The target was a bacterial toxin.

Target sequence: MRNKRIEFNTEKNDWLKKERGISFEEVIRAIESEAGLLDDVQHSLHKHQHVFVINMRGYAYNVPYVEDEEKIFLKTAYPSRKAKKIYKLK

Starting nanobody, numbered sequentially like the target: DVQLVESGGGLVQPGGSLRLSCAASGRSFSKRDMGWFRQAPGKAREFVVAIFEEGDTFDAVSLEGRFTISRDNAKNTVYLQINSLRPEDTAVYYCASSLEDDDDDPYAPEGYAYWGQGTLVTVSS

Predicted complex (target, then binder):
């Protein structure tokens, strides 16, 4: 799992930077760090999708993604109040 | 269910300030995430700012910190403080509320179940 390429849509990344002040580059650094990756769960509604739960700047984020044999594709990232509580951030 | 009523819109001069209010009816206000969105004529509705039930806030970075959300759970009211008003801020401003105890994307309109009728802010030169 750690050796798969992590990819994303570059236009989505530009939009996240511009509107939300976050980036997939930052998300990837958190996913790949020991302290930044909090959980990796199957999406409850879309069985083929998963969600990374990450610590980014002291806040919890959900990062929905899809995966095949060669790559992981990140779809988006947004803050999670519940994950912040579960993982006791701040 | 929840009903939201915005107020405080009006005509303001560039560089001015305005405070919008959103009165919420219904139960469990303190358990809801709240947000402000806006829609200018001919444009898509856009995110302005949100506040989680615990008080954490998230704003649209492109708005340069000019928009501040706050809440008063005792009055079931959320506020939007708009500073340094510009002509491009002219829009109908909408208050939105999540379902009770929800944890959806606060930036996305799809994360909100209840919407107010909107209040018009006009910034004239």
């Amino acid at each position: 799992m750690r050796n798969k390429r992590i990819e994303f849509n570059t236009e989505k990344n530009d939009w996240l930077k511009k509107e939300r002040g976050i980036s997939f580059e930052e998300v990837i650094r958190a996913i790949e760090s020991e302290a930044g990756l909090l959980d990796d769960v199957q999406h409850s509604l879309h069985k083929h999708q998963h969600v990374f739960v990450i610590n980014m700047r002291g806040y919890a984020y959900n990062v929905p993604y899809v995966e095949d044999e060669e790559k992981i594709f990140l779809k988006t990232a947004y803050p999670s109040r519940k994950a912040k509580k579960i993982y006791k951030l701040k | 269910d929840v009903q939201l009523v915005e107020s405080g819109g009006g005509l303001v001069q560039p560089g001015g300030s305005l405070r919008l209010s959103c009165a919420a009816s219904g139960r469990s206000f303190s358990k809801r995430d709240m947000g402000w969105f806006r829609q200018a004529p001919g444009k898509a509705r856009e995110f302005v700012v949100a506040i989680f039930e615990e008080g954490d806030t998230f704003d649209a970075v492109s708005l340069e910190g000019r928009f501040t959300i706050s809440r008063d759970n005792a009055k079931n009211t959320v506020y939007l403080q708009i500073n340094s008003l510009r002509p491009e801020d002219t829009a109908v401003y909408y208050c939105a509320s999540s379902l009770e105890d929800d944890d959806d994307d606060p930036y996305a309109p799809e994360g909100y179940a209840y919407w107010g009728q909107g209040t018009l802010v006009t910034v004239s030169s």

All structures and outcomes were computational predictions, not experimental measurements.

## Design 1

With glutamine in place of binder Asp59 and tyrosine in place of Asp105, the design was predicted to fall far behind its parent, the starting nanobody. Asp59, in CDR2, had only grazed target Glu19, whereas Asp105, in CDR3, had formed a salt bridge with target Arg20 and packed against Tyr78. No reliable complex was obtained. Losing the salt bridge was a plausible cause, but the mutations were not separated.

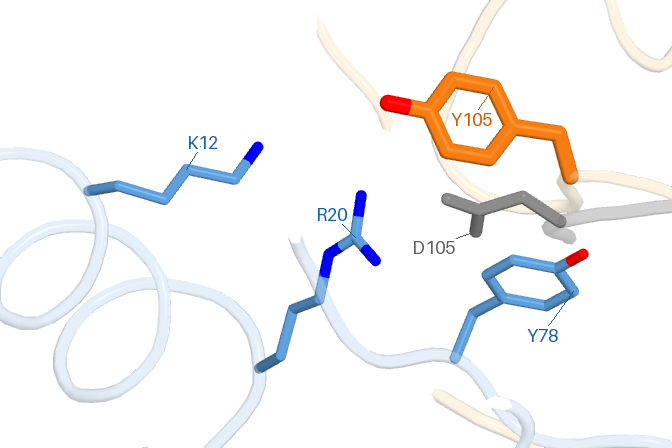
Tyrosine (orange) in place of binder Asp105 (gray), overlaid on the parent's pose, with target Lys12, Arg20 and Tyr78 (blue). Only one of the repeated predictions is pictured each time, with dashes for its possible hydrogen bonds; only those that persist from model to model count as bonds in the text.

## Design 2

Given glutamine in place of Asp33 and tyrosine in place of Asp105, the binder was expected to bind far less strongly. Asp33, in CDR1, had paired with target Arg81, so both mutations removed an acidic partner of a target arginine. The binding mode again could not be resolved.

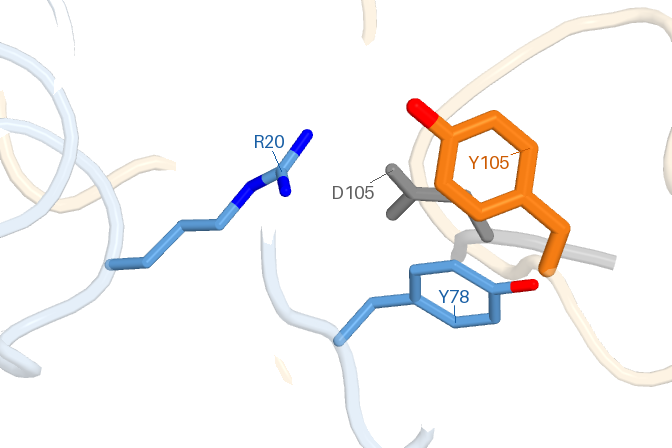
Tyrosine in place of binder Asp105, with target Arg20 and Tyr78.

## Design 3

With arginine in place of Lys31 and glutamate in place of Phe52, predicted affinity fell. Neither residue at binder position 31 made steady contact. Phe52, in CDR2, had packed against target Tyr59, Pro79 and Arg81; glutamate instead formed a salt bridge with Lys84, and binder Asp56 lost its contacts with Tyr59. The new charge pair apparently did not compensate for the lost aromatic packing.

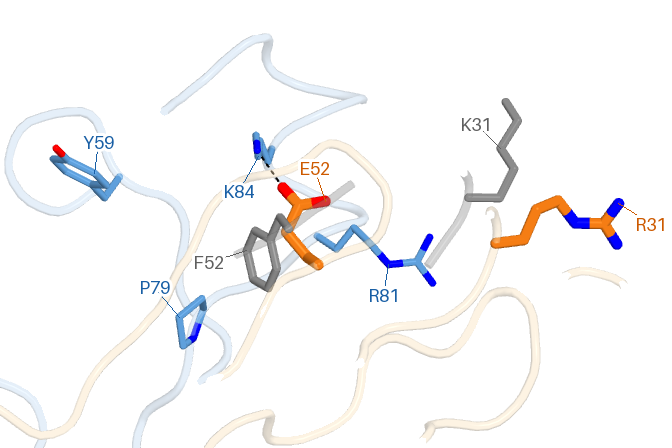
Glutamate in place of binder Phe52 and arginine in place of Lys31, with target Tyr59, Pro79, Arg81 and Lys84.

## Design 4

The sequence containing asparagine in place of Glu53 and aspartate in place of Tyr107 was modelled as binding much more loosely. Glu53 had formed a salt bridge with target Arg81, and the Tyr107 ring had rested on target Arg20 and Pro79. With no dependable pose, the loss of charge could not be distinguished from the loss of packing.

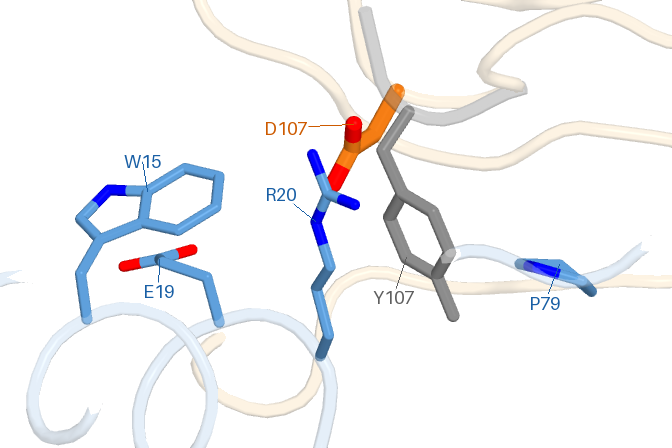
Aspartate in place of binder Tyr107, overlaid on the parent's pose, with target Trp15, Glu19, Arg20 and Pro79.

## Design 5

Introducing arginine in place of Asp104 improved the predicted grip on the target. This CDR3 aspartate had only brushed target Tyr78, whereas arginine packed against target Leu45. Its longer side chain may have supplied useful nonpolar contact at little cost. This design became the parent.

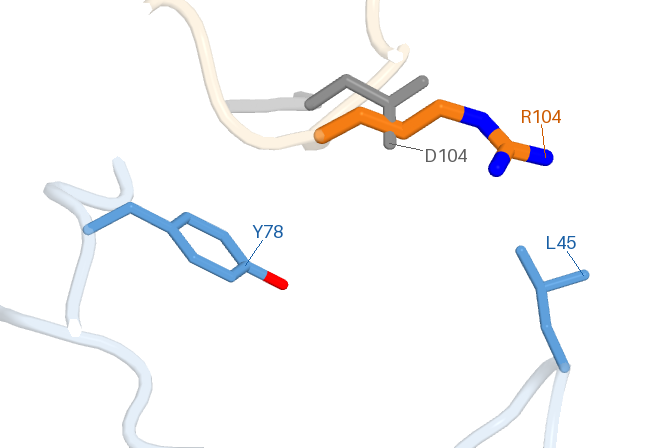
Arginine in place of binder Asp104, with target Leu45 and Tyr78.

## Design 6

With lysine in place of Asp56, the parent remained the better predicted binder. Lysine still packed on target Tyr59 but lost the aspartate's hydrogen bond to it and the salt bridge with Lys84, although binder Glu54 took over the hydrogen bonding. A positive charge near target Lys84 was probably unfavorable.

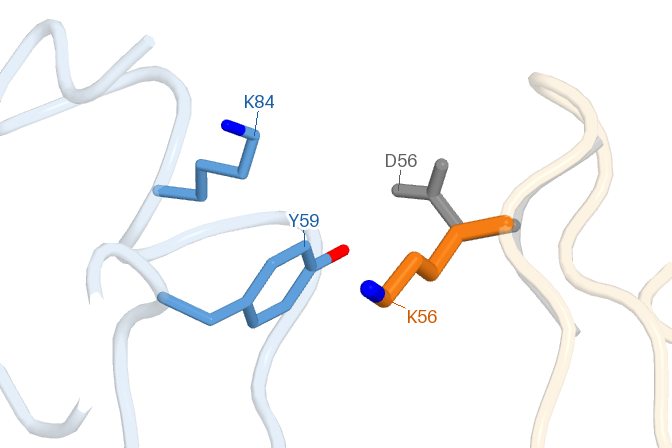
Lysine in place of binder Asp56, with target Tyr59 and Lys84.

## Design 7

Given valine in place of Glu53 and tryptophan in place of Asp105, the binder was expected to bind far more weakly. These uncharged side chains could not reproduce the salt bridges of Glu53 with target Arg81 and Lys85, or of Asp105 with Arg20. No credible complex emerged.

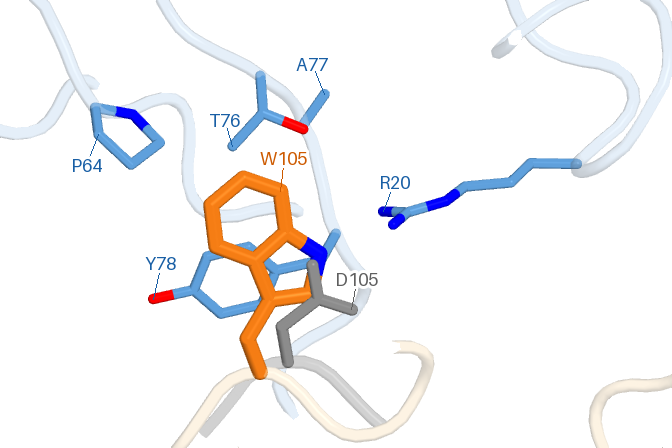
Tryptophan in place of binder Asp105, overlaid on the parent's pose, with target Arg20, Pro64, Thr76, Ala77 and Tyr78.

## Design 8

With aspartate in place of Glu54 and phenylalanine in place of Asp56, predicted affinity rose. Phe56 gave up the salt bridge with target Lys84 and the hydrogen bond to Tyr59, but packed on both Tyr59 and Pro79. Binder residue 54 shifted from packing on Arg81 to packing on and hydrogen bonding with Tyr59. The pair seemed complementary, one adding nonpolar surface while the other preserved the polar contact. Both were carried forward.

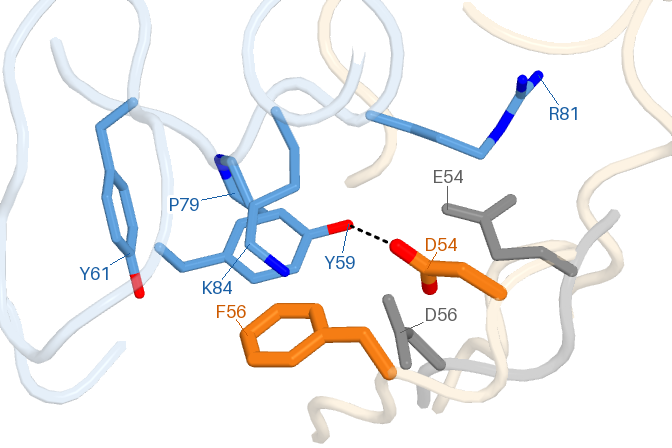
Phenylalanine in place of binder Asp56 and aspartate in place of Glu54, with target Tyr59, Tyr61, Pro79, Arg81 and Lys84.

## Design 9

The sequence containing glycine in place of Glu53 and tryptophan in place of Tyr107 bound with about the same predicted tightness. Glycine lost the salt bridge with target Arg81, and tryptophan kept the packing on Arg20 but not on Tyr78 or Pro79. The backbone of binder Lys31 gained a hydrogen bond to Arg81, yet the contacts did not fully explain the tolerance. The parent was retained.

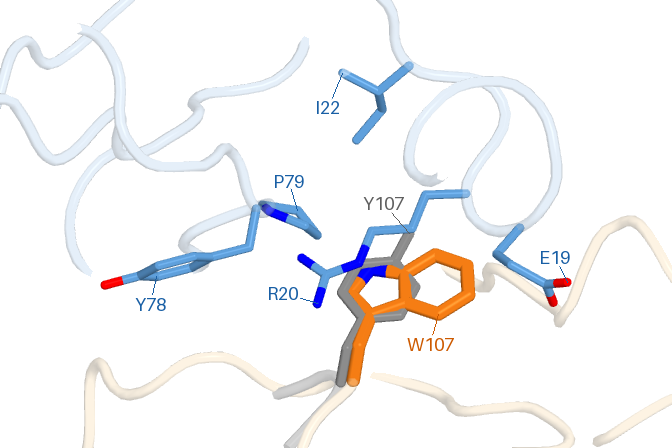
Tryptophan in place of binder Tyr107, with target Glu19, Arg20, Ile22, Tyr78 and Pro79.

## Design 10

Introducing tyrosine in place of Phe52 and asparagine in place of Phe58 greatly loosened the predicted grip. Tyr52 kept the packing on target Tyr59, Pro79 and Arg81 and added a hydrogen bond to the Pro79 backbone. Asn58, however, scarcely reached Pro79, which Phe58 had covered. Losing that ring was a likely cause, though a cost from the added hydroxyl could not be excluded.

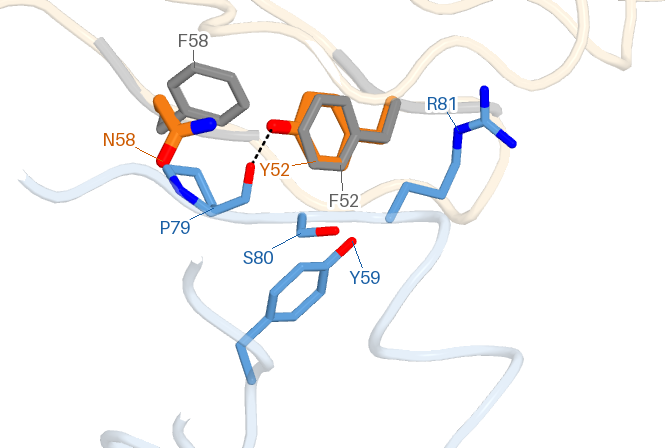
Tyrosine in place of binder Phe52 and asparagine in place of Phe58, with target Tyr59, Pro79, Ser80 and Arg81.

## Design 11

With lysine in place of Phe58 and glycine in place of Asp105, the design was predicted to trail the parent by a wide margin. It lacked both the ring that had covered target Pro79 and the carboxylate that had engaged Arg20. Its placement on the target was uncertain, and either loss could have been responsible.

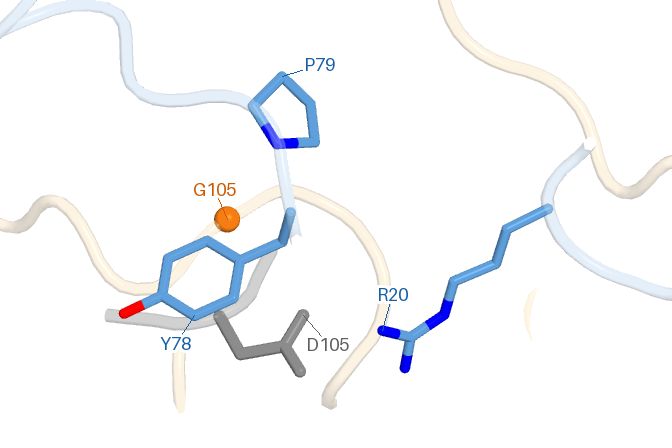
Glycine in place of binder Asp105, with target Arg20, Tyr78 and Pro79.

## Design 12

Given arginine in place of Phe56 and tryptophan in place of Asp105, the binder was expected to bind much less strongly. The mutations removed the ring on target Tyr59 and Pro79 and the partner of Arg20, and returned a positive charge to binder position 56. No reliable pose was available to separate these effects.

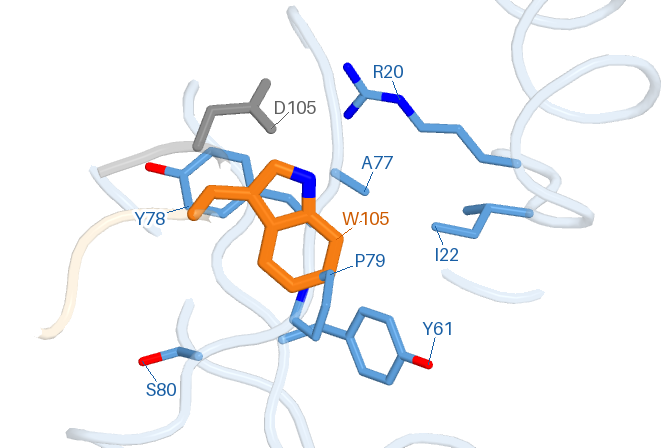
Tryptophan in place of binder Asp105, overlaid on the parent's pose, with target Arg20, Ile22, Tyr61, Ala77, Tyr78, Pro79 and Ser80.

## Design 13

With leucine in place of Phe52, predicted affinity declined. Leucine still packed on target Tyr59 but no longer on Pro79 or Arg81. This single mutation suggested that hydrophobicity alone was insufficient, and that a broad aromatic ring was needed to span all three residues.

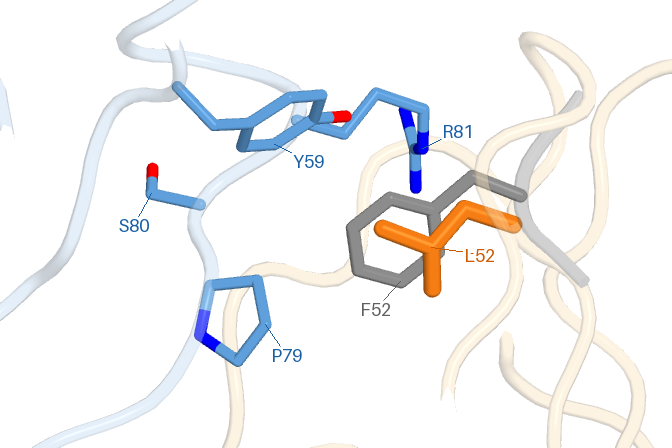
Leucine in place of binder Phe52, with target Tyr59, Pro79, Ser80 and Arg81.

## Design 14

The sequence containing alanine in place of Asp102 and arginine in place of Pro106 bound with essentially unchanged predicted tightness. Asp102 had made only marginal contact with target Arg81, and alanine made no steady contact. Arg106 lost the proline's packing on Tyr78 and Pro79 and brought a like charge near Arg81. The contacts did not explain the absence of a penalty, and neither mutation was kept.

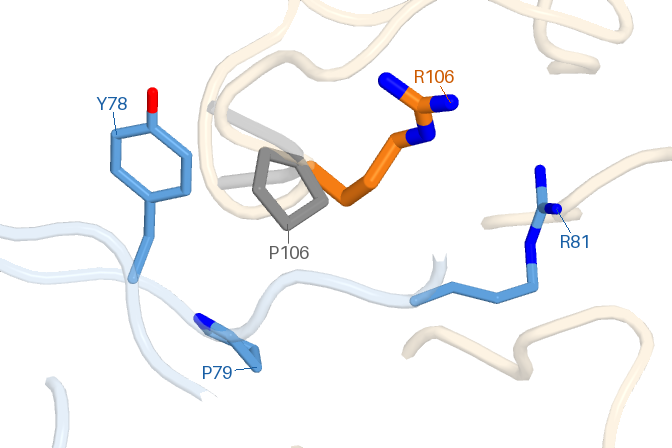
Arginine in place of binder Pro106, with target Tyr78, Pro79 and Arg81.

## Design 15

Introducing serine in place of Asp101 left the predicted grip about the same. In this parent, Asp101 only skimmed target Lys82, and serine made no persistent contact, so there was probably little to lose. Asp101 was retained.

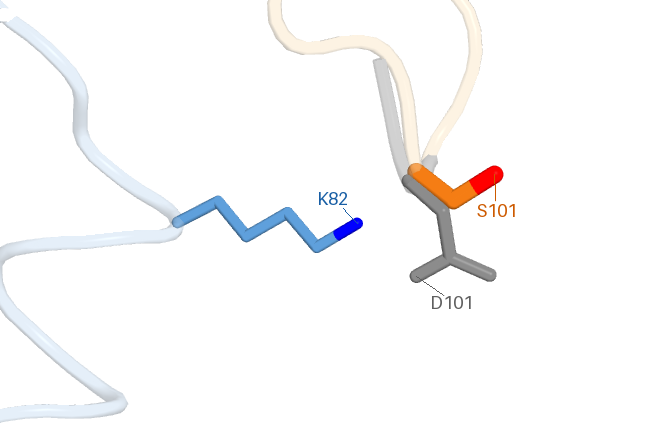
Serine in place of binder Asp101, with target Lys82.

## Design 16

With threonine in place of Asp33 and alanine in place of Gly111, the design was predicted to outperform the parent. Neither new residue steadily touched the target, and Asp33's salt bridge with target Arg81 was lost. Binder Asp54 paired with Arg81 instead and Asp101 with Lys85, while Arg104 left Leu45. The benefit was probably indirect, perhaps through loop positioning, and could not be assigned to either mutation. This design became the parent.

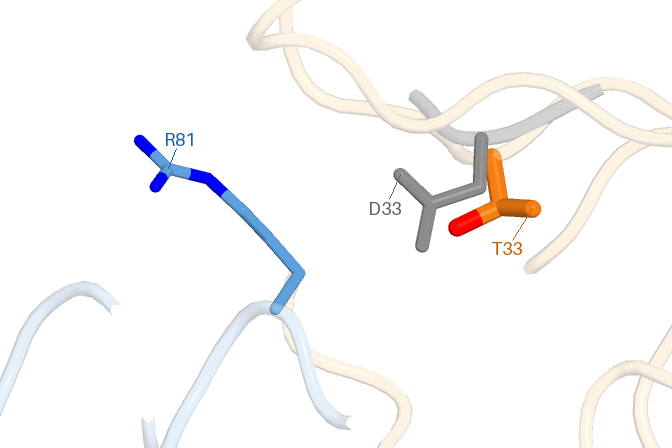
Threonine in place of binder Asp33, with target Arg81.

## Design 17

Given glutamate in place of Pro106, the binder was expected to bind about as strongly. Glutamate exchanged packing on target Tyr78 and Pro79 for a salt bridge with Arg81. Binder Thr33 and Ser98 gained hydrogen bonds to Arg81, while Asp54 lost hold of it. The arginine appeared to have changed partners without net benefit, and Pro106 was kept.

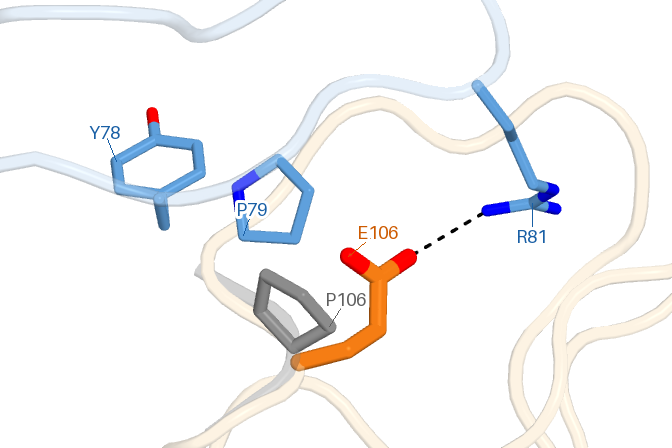
Glutamate in place of binder Pro106, with target Tyr78, Pro79 and Arg81.

## Design 18

With proline in place of Phe58 and tyrosine in place of Asp105, predicted affinity dropped sharply. Pro58 still contacted target Pro79 and Tyr105 still packed on Tyr78, but the salt bridge with Arg20 was gone, as was that between binder Asp54 and target Arg81. Packing apparently could not substitute for charge pairing, although proline may also have distorted CDR2.

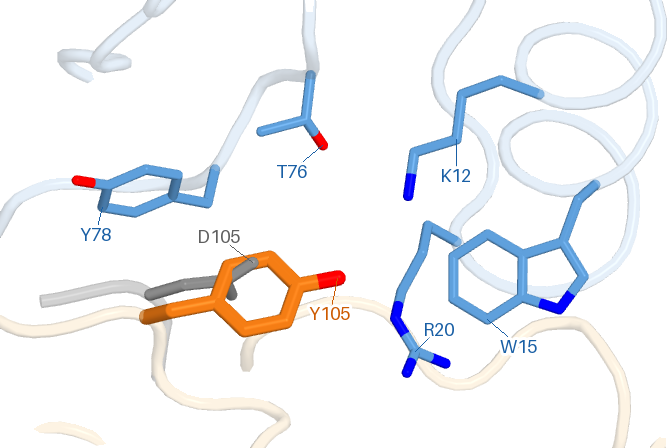
Tyrosine in place of binder Asp105, with target Lys12, Trp15, Arg20, Thr76 and Tyr78.

## Design 19

The sequence containing arginine in place of Asp105 was modelled as binding far more loosely, and gave no trustworthy pose. The mutation turned the partner of target Arg20 into a like charge. Changing this position alone was therefore enough for a large loss. Together with the tyrosine, tryptophan and glycine variants, this pointed to a need for the carboxylate.

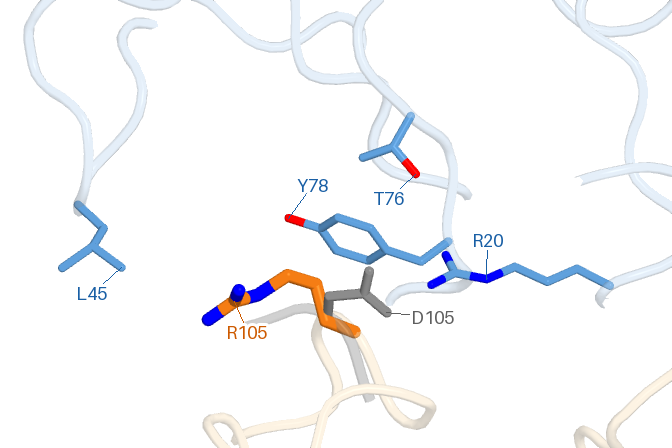
Arginine in place of binder Asp105, overlaid on the parent's pose, with target Arg20, Leu45, Thr76 and Tyr78.

## Final design and interface preferences

Design 16 was the best overall, with a confidently modelled interface and far better predicted binding than the starting nanobody. It carried Thr33, Asp54, Phe56, Arg104 and Ala111.

Final sequence: DVQLVESGGGLVQPGGSLRLSCAASGRSFSKRTMGWFRQAPGKAREFVVAIFEDGFTFDAVSLEGRFTISRDNAKNTVYLQINSLRPEDTAVYYCASSLEDDDRDPYAPEAYAYWGQGTLVTVSS

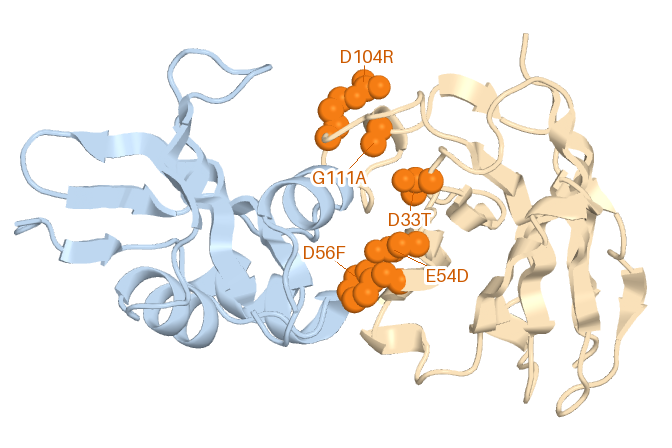
The final complex, with the target pale blue, the binder pale orange and side chains that differ from the start as orange spheres.

The predictions favored aromatic packing around target Tyr59 and Pro79, flanked by acidic partners for the target's basic residues. Phenylalanine suited binder positions 52 and 58, and also position 56 when accompanied by Asp54, which hydrogen bonded to Tyr59. The clearest preference was for aspartate at binder position 105, facing target Arg20, with Tyr107 packed alongside.

Target Arg81 and Lys85 were engaged by binder Glu53, Asp54 and Asp101, although positions 53, 101 and 106 each tolerated substitution in some setting. Arginine was preferred to aspartate at position 104, so more negative charge was not always better. Binder Val61 and Ser62 held target Glu19, and binder Asp103 hydrogen bonded to target Asn62 and Ser80, but these positions were not varied.

The predictions argued against replacing binder Asp105, removing the ring at position 52 or, less certainly, at 58, and placing a positive charge at position 56.